Student: The target is an ArsR family transcriptional regulator from Halomicrobium, with this sequence: MATQDRGERPNGFGDELERRRFVLHETRLDVLHQILAQPDGVLSVEELLYRNPDETEANLRYHVDELVDRGIVEKIPVPRAKSVDDPPTTFYAVTGEGIALLRAVSMYEEAAVWRSVYEQMERTDRIEAIENLETRPDVDYESRGATAQD

The starting binder is a minibinder with this sequence: MSRRERRRREQLEKLFKKAPVLWEKITRIYREYHKKHGHISAEVAEARATYIYLKFIRTQLHHIR

Predicted starting complex, target first:
């Protein structure tokens, strides 16, 4: 009934604000944009460290793990590739929920800017080899809501 | 000048030849985005463009030894 529904603000509203604030943290937002900027939409921790040389590995992993724990990023284990020494065996992708959060804070379309930037990035031989690993997961971003909207 | 120093200078020159073109591309994308959607002010768009551009340049400089 209108009286009971009116005037009540459950913690769900506050939780929504907290999730939006969480994703707007500088390091976490950059990680999300960097993953989405990759043509196949996935990155390993090594590739993220290359893009964030001022971050320690411990701090970067902390933020990635926080994104995974909140369902914003998906952790995808893969078989060990044989073409590269000590290859990444885990890749990270943005979930449909993560895309929806970025849209809610008007930060999703910025991924296209990051893509234009990272197309110009100089790669070491190792980074290029990782980017071309046969074991990289195939993620269906269209099913996650990555199609053009608005 | 050593071979290492020559290589570093060549990498820097390559980076700074790309930089103005990249800046122009970033700002054009943000102008088009602002025009279509209008929910980001021109000041916010410029700040974001500047942040992304400078982060990229700083990252590339870090990898040029």
């Amino acid at each position: 009934m209108a009286t009971q529904d009116r005037g009540e603000r459950p913690n769900g509203f506050g939780d929504e604000l907290e999730r939006r604030r969480f994703v707007l943290h500088e390091t976490r937002l950059d990680v999300l944009h960097q993953i989405l900027a990759q043509p196949d939409g996935v990155l390993s921790v090594e590739e993220l460290l290359y893009r964030n040389p001022d971050e320690t590995e411990a701090n970067l992993r902390y933020h990635v793990d926080e994104l995974v724990d909140r369902g914003i990023v998906e952790k995808i284990p893969v078989p060990r590739a044989k073409s590269v020494d000590d290859p990444p065996t885990t890749f990270y992708a943005v979930t449909g929920e993560g895309i929806a959060l970025l849209r809610a804070v008007s930060m999703y379309e910025e991924a296209a800017v990051w893509r234009s930037v990272y197309e110009q990035m100089e790669r070491t031989d190792r980074i290029e080899a990782i980017e071309n690993l046969e074991t990289r997961p195939d993620v269906d971003y269209e099913s996650r809501g990555a199609t053009a909207q608005d | 000048m050593s071979r290492r120093e020559r290589r570093r200078r060549e990498q820097l020159e390559k980076l700074f030849k790309k930089a103005p073109v990249l800046w122009e591309k970033i700002t054009r994308i943000y102008r088009e985005y602002h025009k279509k959607h209008g929910h980001i002010s021109a000041e916010v768009a410029e700040a974001r463009a500047t942040y992304i551009y400078l982060k990229f340049i700083r990252t590339q400089l870090h990898h040029i030894r």

Tutor: Every structure and effect we discuss comes from computational prediction, with nothing measured.

Student: How does predicted affinity change with H63Y?

Tutor: It holds about steady. Near the end of the binder's second helix, H63 rests against target Y50 and hydrogen-bonds to its backbone. Tyrosine does the same and also reaches target T124, while binder T59 loses contact with target R51. Either ring seems able to do the job, and the parent sequence keeps H63.

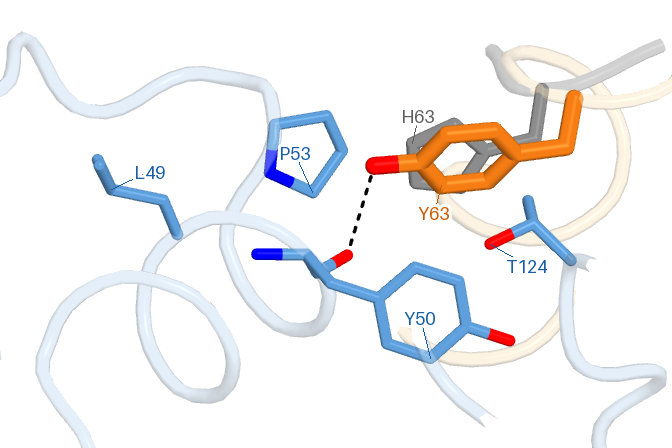
H63Y near target Y50, P53 and T124, with the old side chain in gray, the new one in orange and target residues in blue. Only one of the repeated predictions is pictured each time, with dashes for its possible hydrogen bonds; the description keeps to bonds found in a majority of the models.

Student: Would R48H together with F56W help or hurt the interaction?

Tutor: The pair is predicted to hurt. Both sit in the second helix. R48 lies against target M107 and forms a salt bridge with target E110; histidine touches both but offers a hydrogen bond in place of the bridge. F56 contacts target V117, Q120 and M121, whereas tryptophan gives up M121 and bonds to the V117 backbone. Losing the charge pairing may matter, but this mutant cannot separate the two substitutions.

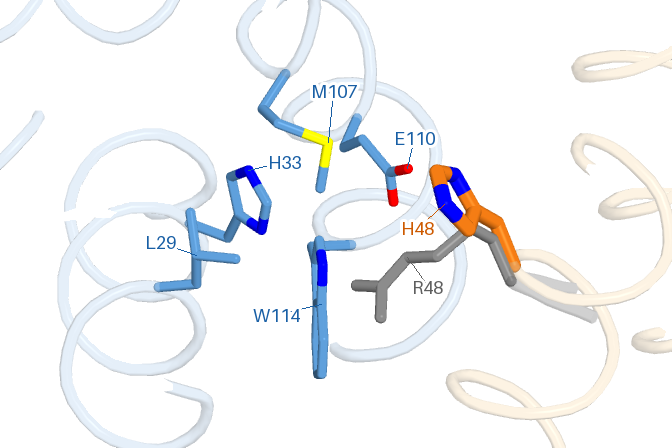
R48H with target M107, E110 and W114.

Student: Is the Q60H variant predicted to bind more strongly?

Tutor: No, it appears to bind more weakly. Q60, late in the second helix, leans on M121 in a target loop. Histidine keeps that contact, adds target E122 and hydrogen-bonds to its backbone, and binder H39 gains a bond to target S106. These added contacts don't explain the decline.

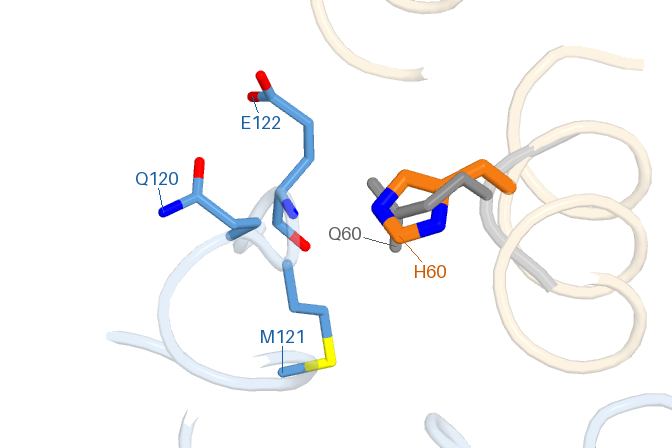
Q60H beside target Q120, M121 and E122.

Student: What happens to predicted affinity with I52K?

Tutor: It falls. From the middle of the second helix, I52 nestles against target E110, V113, W114 and V117. Lysine retains V113 and W114 and hydrogen-bonds to target H33, but lets go of E110 and V117. Binder Y51 also loses target W114. Despite new polar links from binder K36 and H37 to target E109, a charged group probably suits this largely hydrophobic patch poorly.

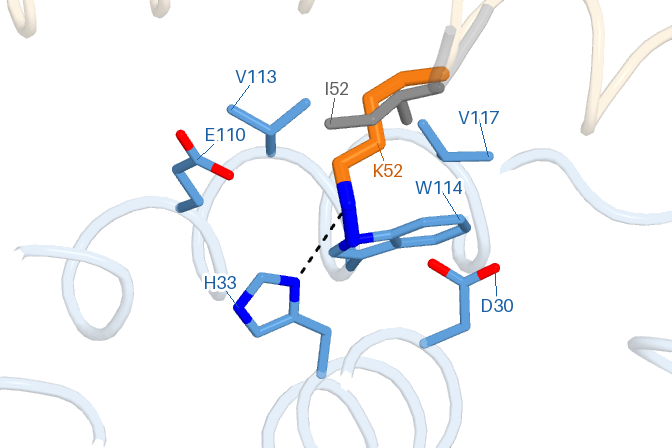
I52K among target H33, E110, V113, W114 and V117.

Student: Should Q60R help or hurt?

Tutor: Neither, really, according to the prediction. Arginine preserves glutamine's contact with target M121 and extends to E122, though without a salt bridge. Meanwhile, binder K18 loses its bond to the target Q120 backbone, and binder Y51 leaves target W114. The gains and losses may cancel, and Q60 stays.

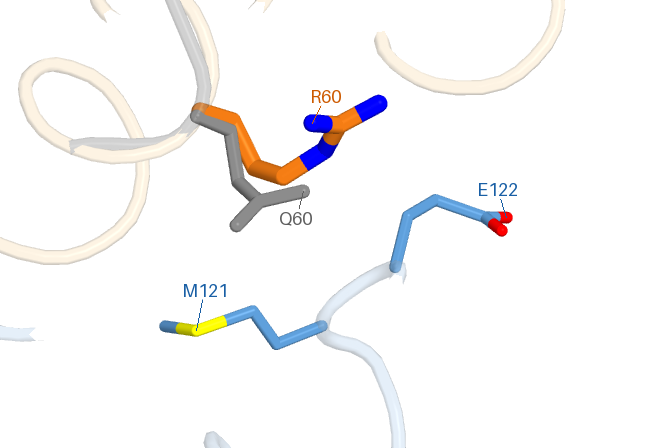
Q60R next to target M121 and E122.

Student: Is the mutant with I26K and F56W expected to bind more strongly?

Tutor: No, it is predicted to bind far more weakly. In the parent sequence, I26 of the first helix covers target V113 and V117, and F56 meets V117 from the second helix. The mutant's placement on the target is too uncertain to describe new contacts. A charge facing those valines is a plausible problem, but the bulkier tryptophan could contribute too.

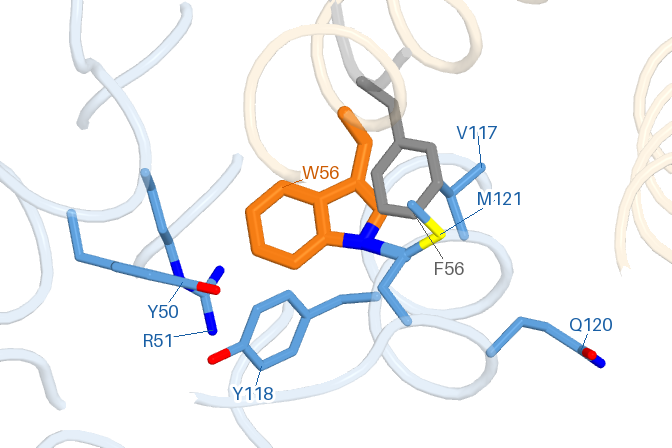
F56W with target V117, Y118, Q120 and M121.

Student: Describe the change in predicted affinity from I26R.

Tutor: Predicted affinity drops. Where isoleucine touches target V113 and V117, arginine finds no lasting partner. Its neighbors are disturbed too: binder L22 shifts from target V117 to Q120, binder K25 leaves target S116, and binder Y30 loses its hydrogen bond to target E110. This single substitution suggests that position 26 needs a nonpolar side chain to seat the first helix.

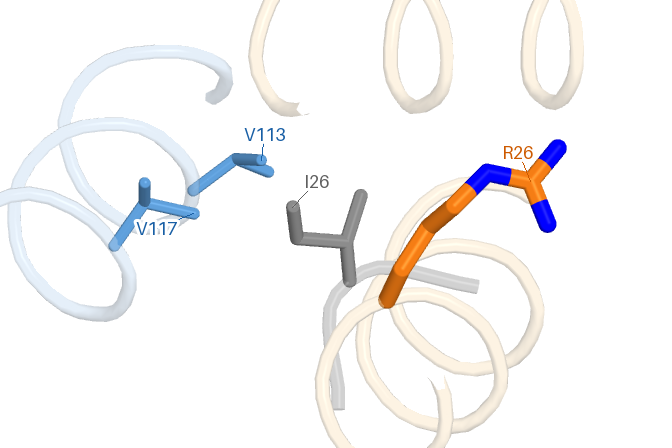
I26R opposite target V113 and V117.

Student: Would Y33I help or hurt the interaction?

Tutor: It is predicted to help. Both tyrosine and isoleucine touch target E109 from the later part of the first helix. With isoleucine, binder I29 gains target A112 and binder H39 hydrogen-bonds to target S106, although binder I52 loses target V117. Perhaps the smaller side chain lets the helix settle closer. Y33I joins the parent sequence.

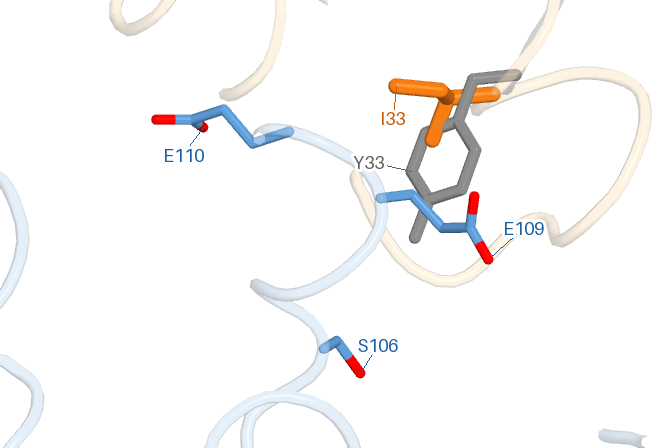
Y33I near target S106, E109 and E110.

Student: Is the F56V variant predicted to bind more strongly?

Tutor: No, it looks weaker. Valine still touches target V117 and M121 but misses Q120, which phenylalanine reaches. Binder K25 also loses its contact with target S116 and its salt bridge to target E119. Valine may fill this space less well than the flat aromatic ring.

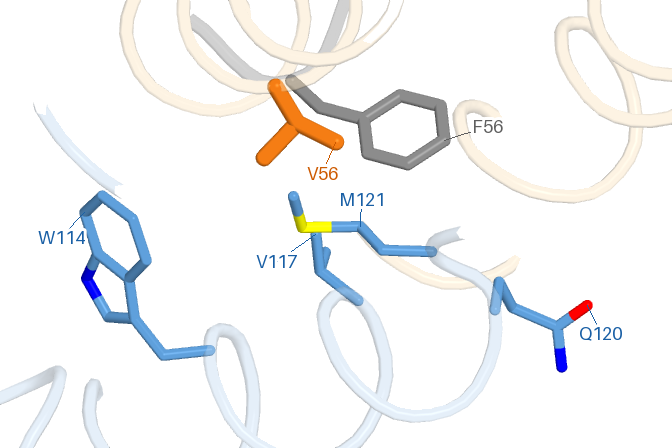
F56V with target V117, Q120 and M121.

Student: How does predicted affinity respond to K18F combined with R48E?

Tutor: It falls sharply. In the first helix, K18 hydrogen-bonds to the target Q120 backbone and pairs with target E122. Phenylalanine can do neither and makes no consistent contact. R48E replaces the salt bridge to target E110 with a negative charge close to that same glutamate, and binder Y30 loses its bond to E110. Repulsion and lost charge pairing are likely causes, though each substitution's share is unknown.

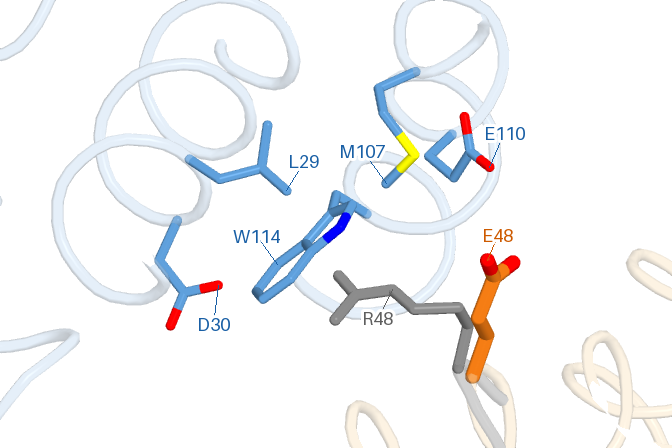
R48E near target M107, E110 and W114.

Student: Would I26V be helpful or harmful?

Tutor: Harmful, in the prediction. Valine keeps target V113 but no longer reaches V117. Binder K55 and F56 gain contacts with target D30 and Y118, respectively, while binder T59 loses target M121. Valine is just one carbon smaller than isoleucine, so fit seems to matter here as well as hydrophobicity.

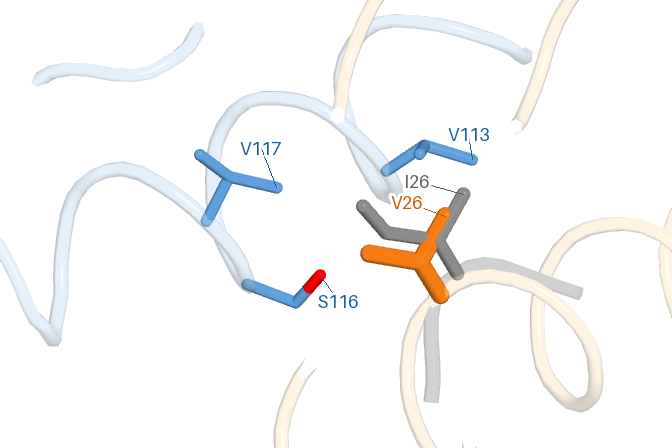
I26V facing target V113, S116 and V117.

Student: Is the K55E variant expected to bind more strongly?

Tutor: No, it appears to bind much more weakly. K55, in the second helix, forms a salt bridge with target D30, hydrogen-bonds to target N52 and lies along target W114. Glutamate merely grazes W114 and loses the polar interactions. Reversing the charge beside an aspartate probably removes an important anchor.

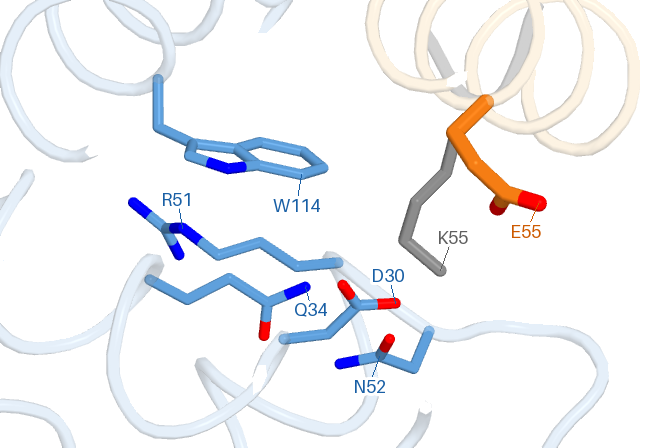
K55E with target D30, N52 and W114.

Student: Describe the predicted affinity after L22M and Q60L together.

Tutor: It goes down. L22, in the first helix, sits against target S116 and V117, whereas methionine only brushes V117 and Q120. Leucine at 60 keeps target M121 but cannot make the hydrogen bond to the target E122 backbone that Q60 has in the current parent sequence. Binder K18 also loses its salt bridge to E122. Either substitution, or both, could be responsible.

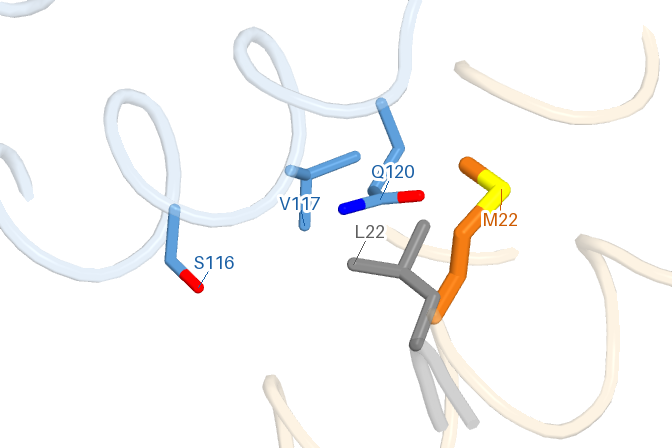
L22M beside target S116, V117 and Q120.

Student: Would K18R help or hurt?

Tutor: The prediction says it helps. Arginine preserves lysine's bond to the target Q120 backbone and its salt bridge to target E122, and also rests against Q120. Its broad guanidinium group may fit this helix end better. The gain comes even though binder Y51 loses a bond to target E26, and binder F56 and T59 lose target V117 and M121, respectively. K18R is carried into the parent sequence.

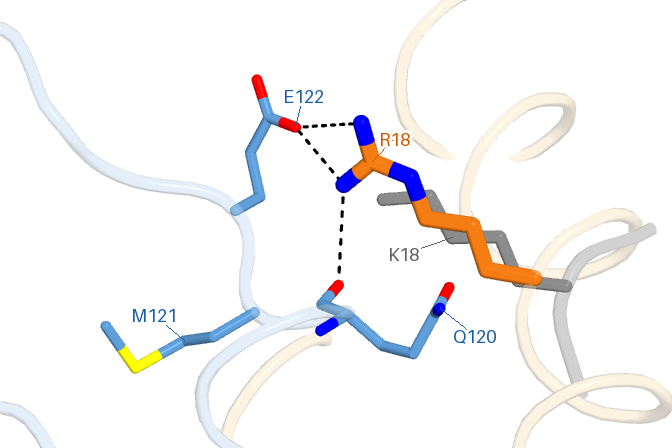
K18R with target Q120, M121 and E122.

Student: Is the F56M variant predicted to bind more strongly?

Tutor: No, it appears far weaker. F56 now touches only target Q120, and methionine trades that for V117 and M121. Binder L22 loses target S116, but binder I26 and Y51 recover contacts, so the contacts alone don't account for so large a drop. Like valine, methionine lacks the ring and misses Q120, which hints that these features matter.

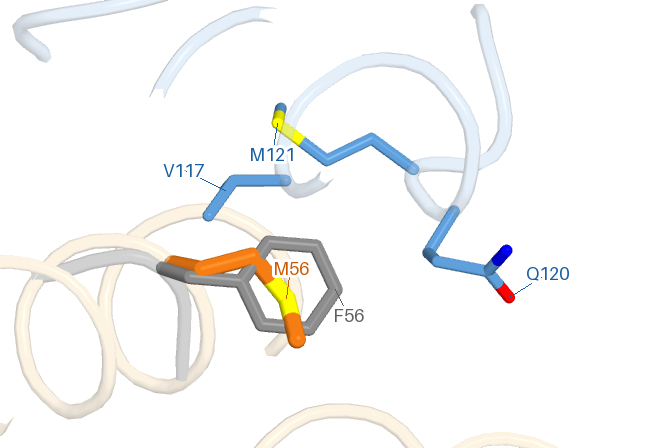
F56M among target V117, Q120 and M121.

Student: What is the change in predicted affinity with K36I and A45F?

Tutor: It rises. Neither K36, at the end of the first helix, nor A45, in the second, engages the target consistently. Isoleucine just skims target E109, and phenylalanine finds no stable partner. However, binder H37, in the loop between the helices, now touches target S106 and hydrogen-bonds to target E109, while binder H39 leaves S106. The benefit may come indirectly through that loop, and neither substitution can be credited alone. Both are kept.

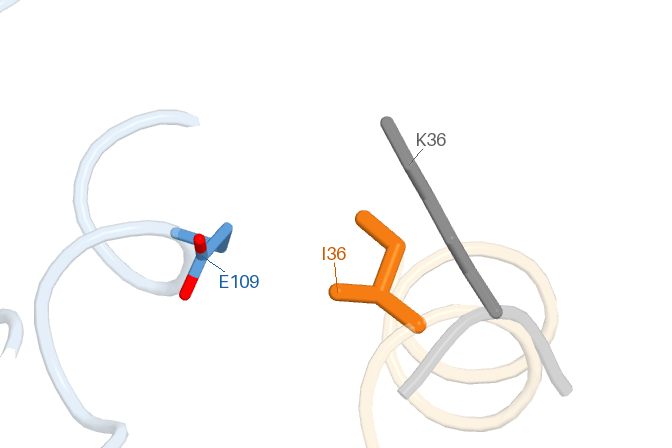
K36I near target E109.

Student: Which design is best overall?

Tutor: The one carrying K18R, Y33I, K36I and A45F. It is predicted to bind far better than the starting binder, with a confidently modelled interface. Its sequence is: MSRRERRRREQLEKLFKRAPVLWEKITRIYREIHKIHGHISAEVFEARATYIYLKFIRTQLHHIR

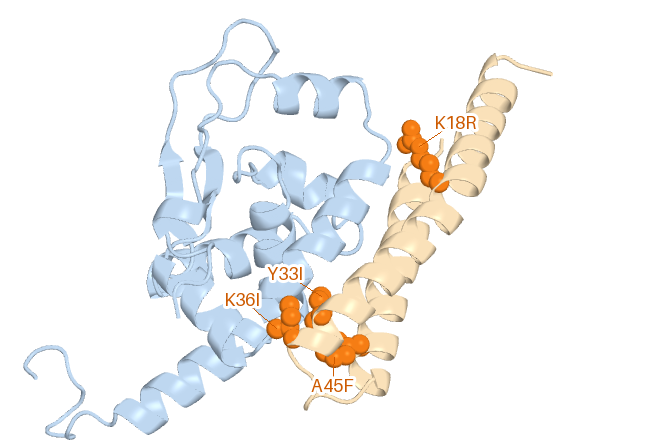
The final complex, with the target in pale blue, the binder in pale orange and side chains that differ from the start as orange spheres.

Student: So what does this target want from a binder?

Tutor: The predictions favor a hydrophobic center bordered by well-placed positive charges. Binder L22, I26, I29 and I52 cover the target helix bearing A112, V113, W114 and V117. Isoleucine is preferred over the alternatives tried at 26 and 52, and phenylalanine at 56, against target Q120.

Around that center, binder K55 pairs with target D30, R48 with target E110, and position 18 with target E122, where arginine is favored over lysine. Binder Y30 and Y51 add hydrogen bonds to target E110 and D30. Near target E109, the predictions prefer isoleucine to tyrosine at 33, and support I36 and F45 as a pair. The far end is more tolerant, accepting histidine or tyrosine at 63 and glutamine or arginine at 60, though histidine at 60 fares worse.

They argue against charges at 26 or 52, shortening I26, and replacing F56 with valine or methionine. They also disfavor acidic side chains facing the target's acids, clearly at 55 and probably at 48.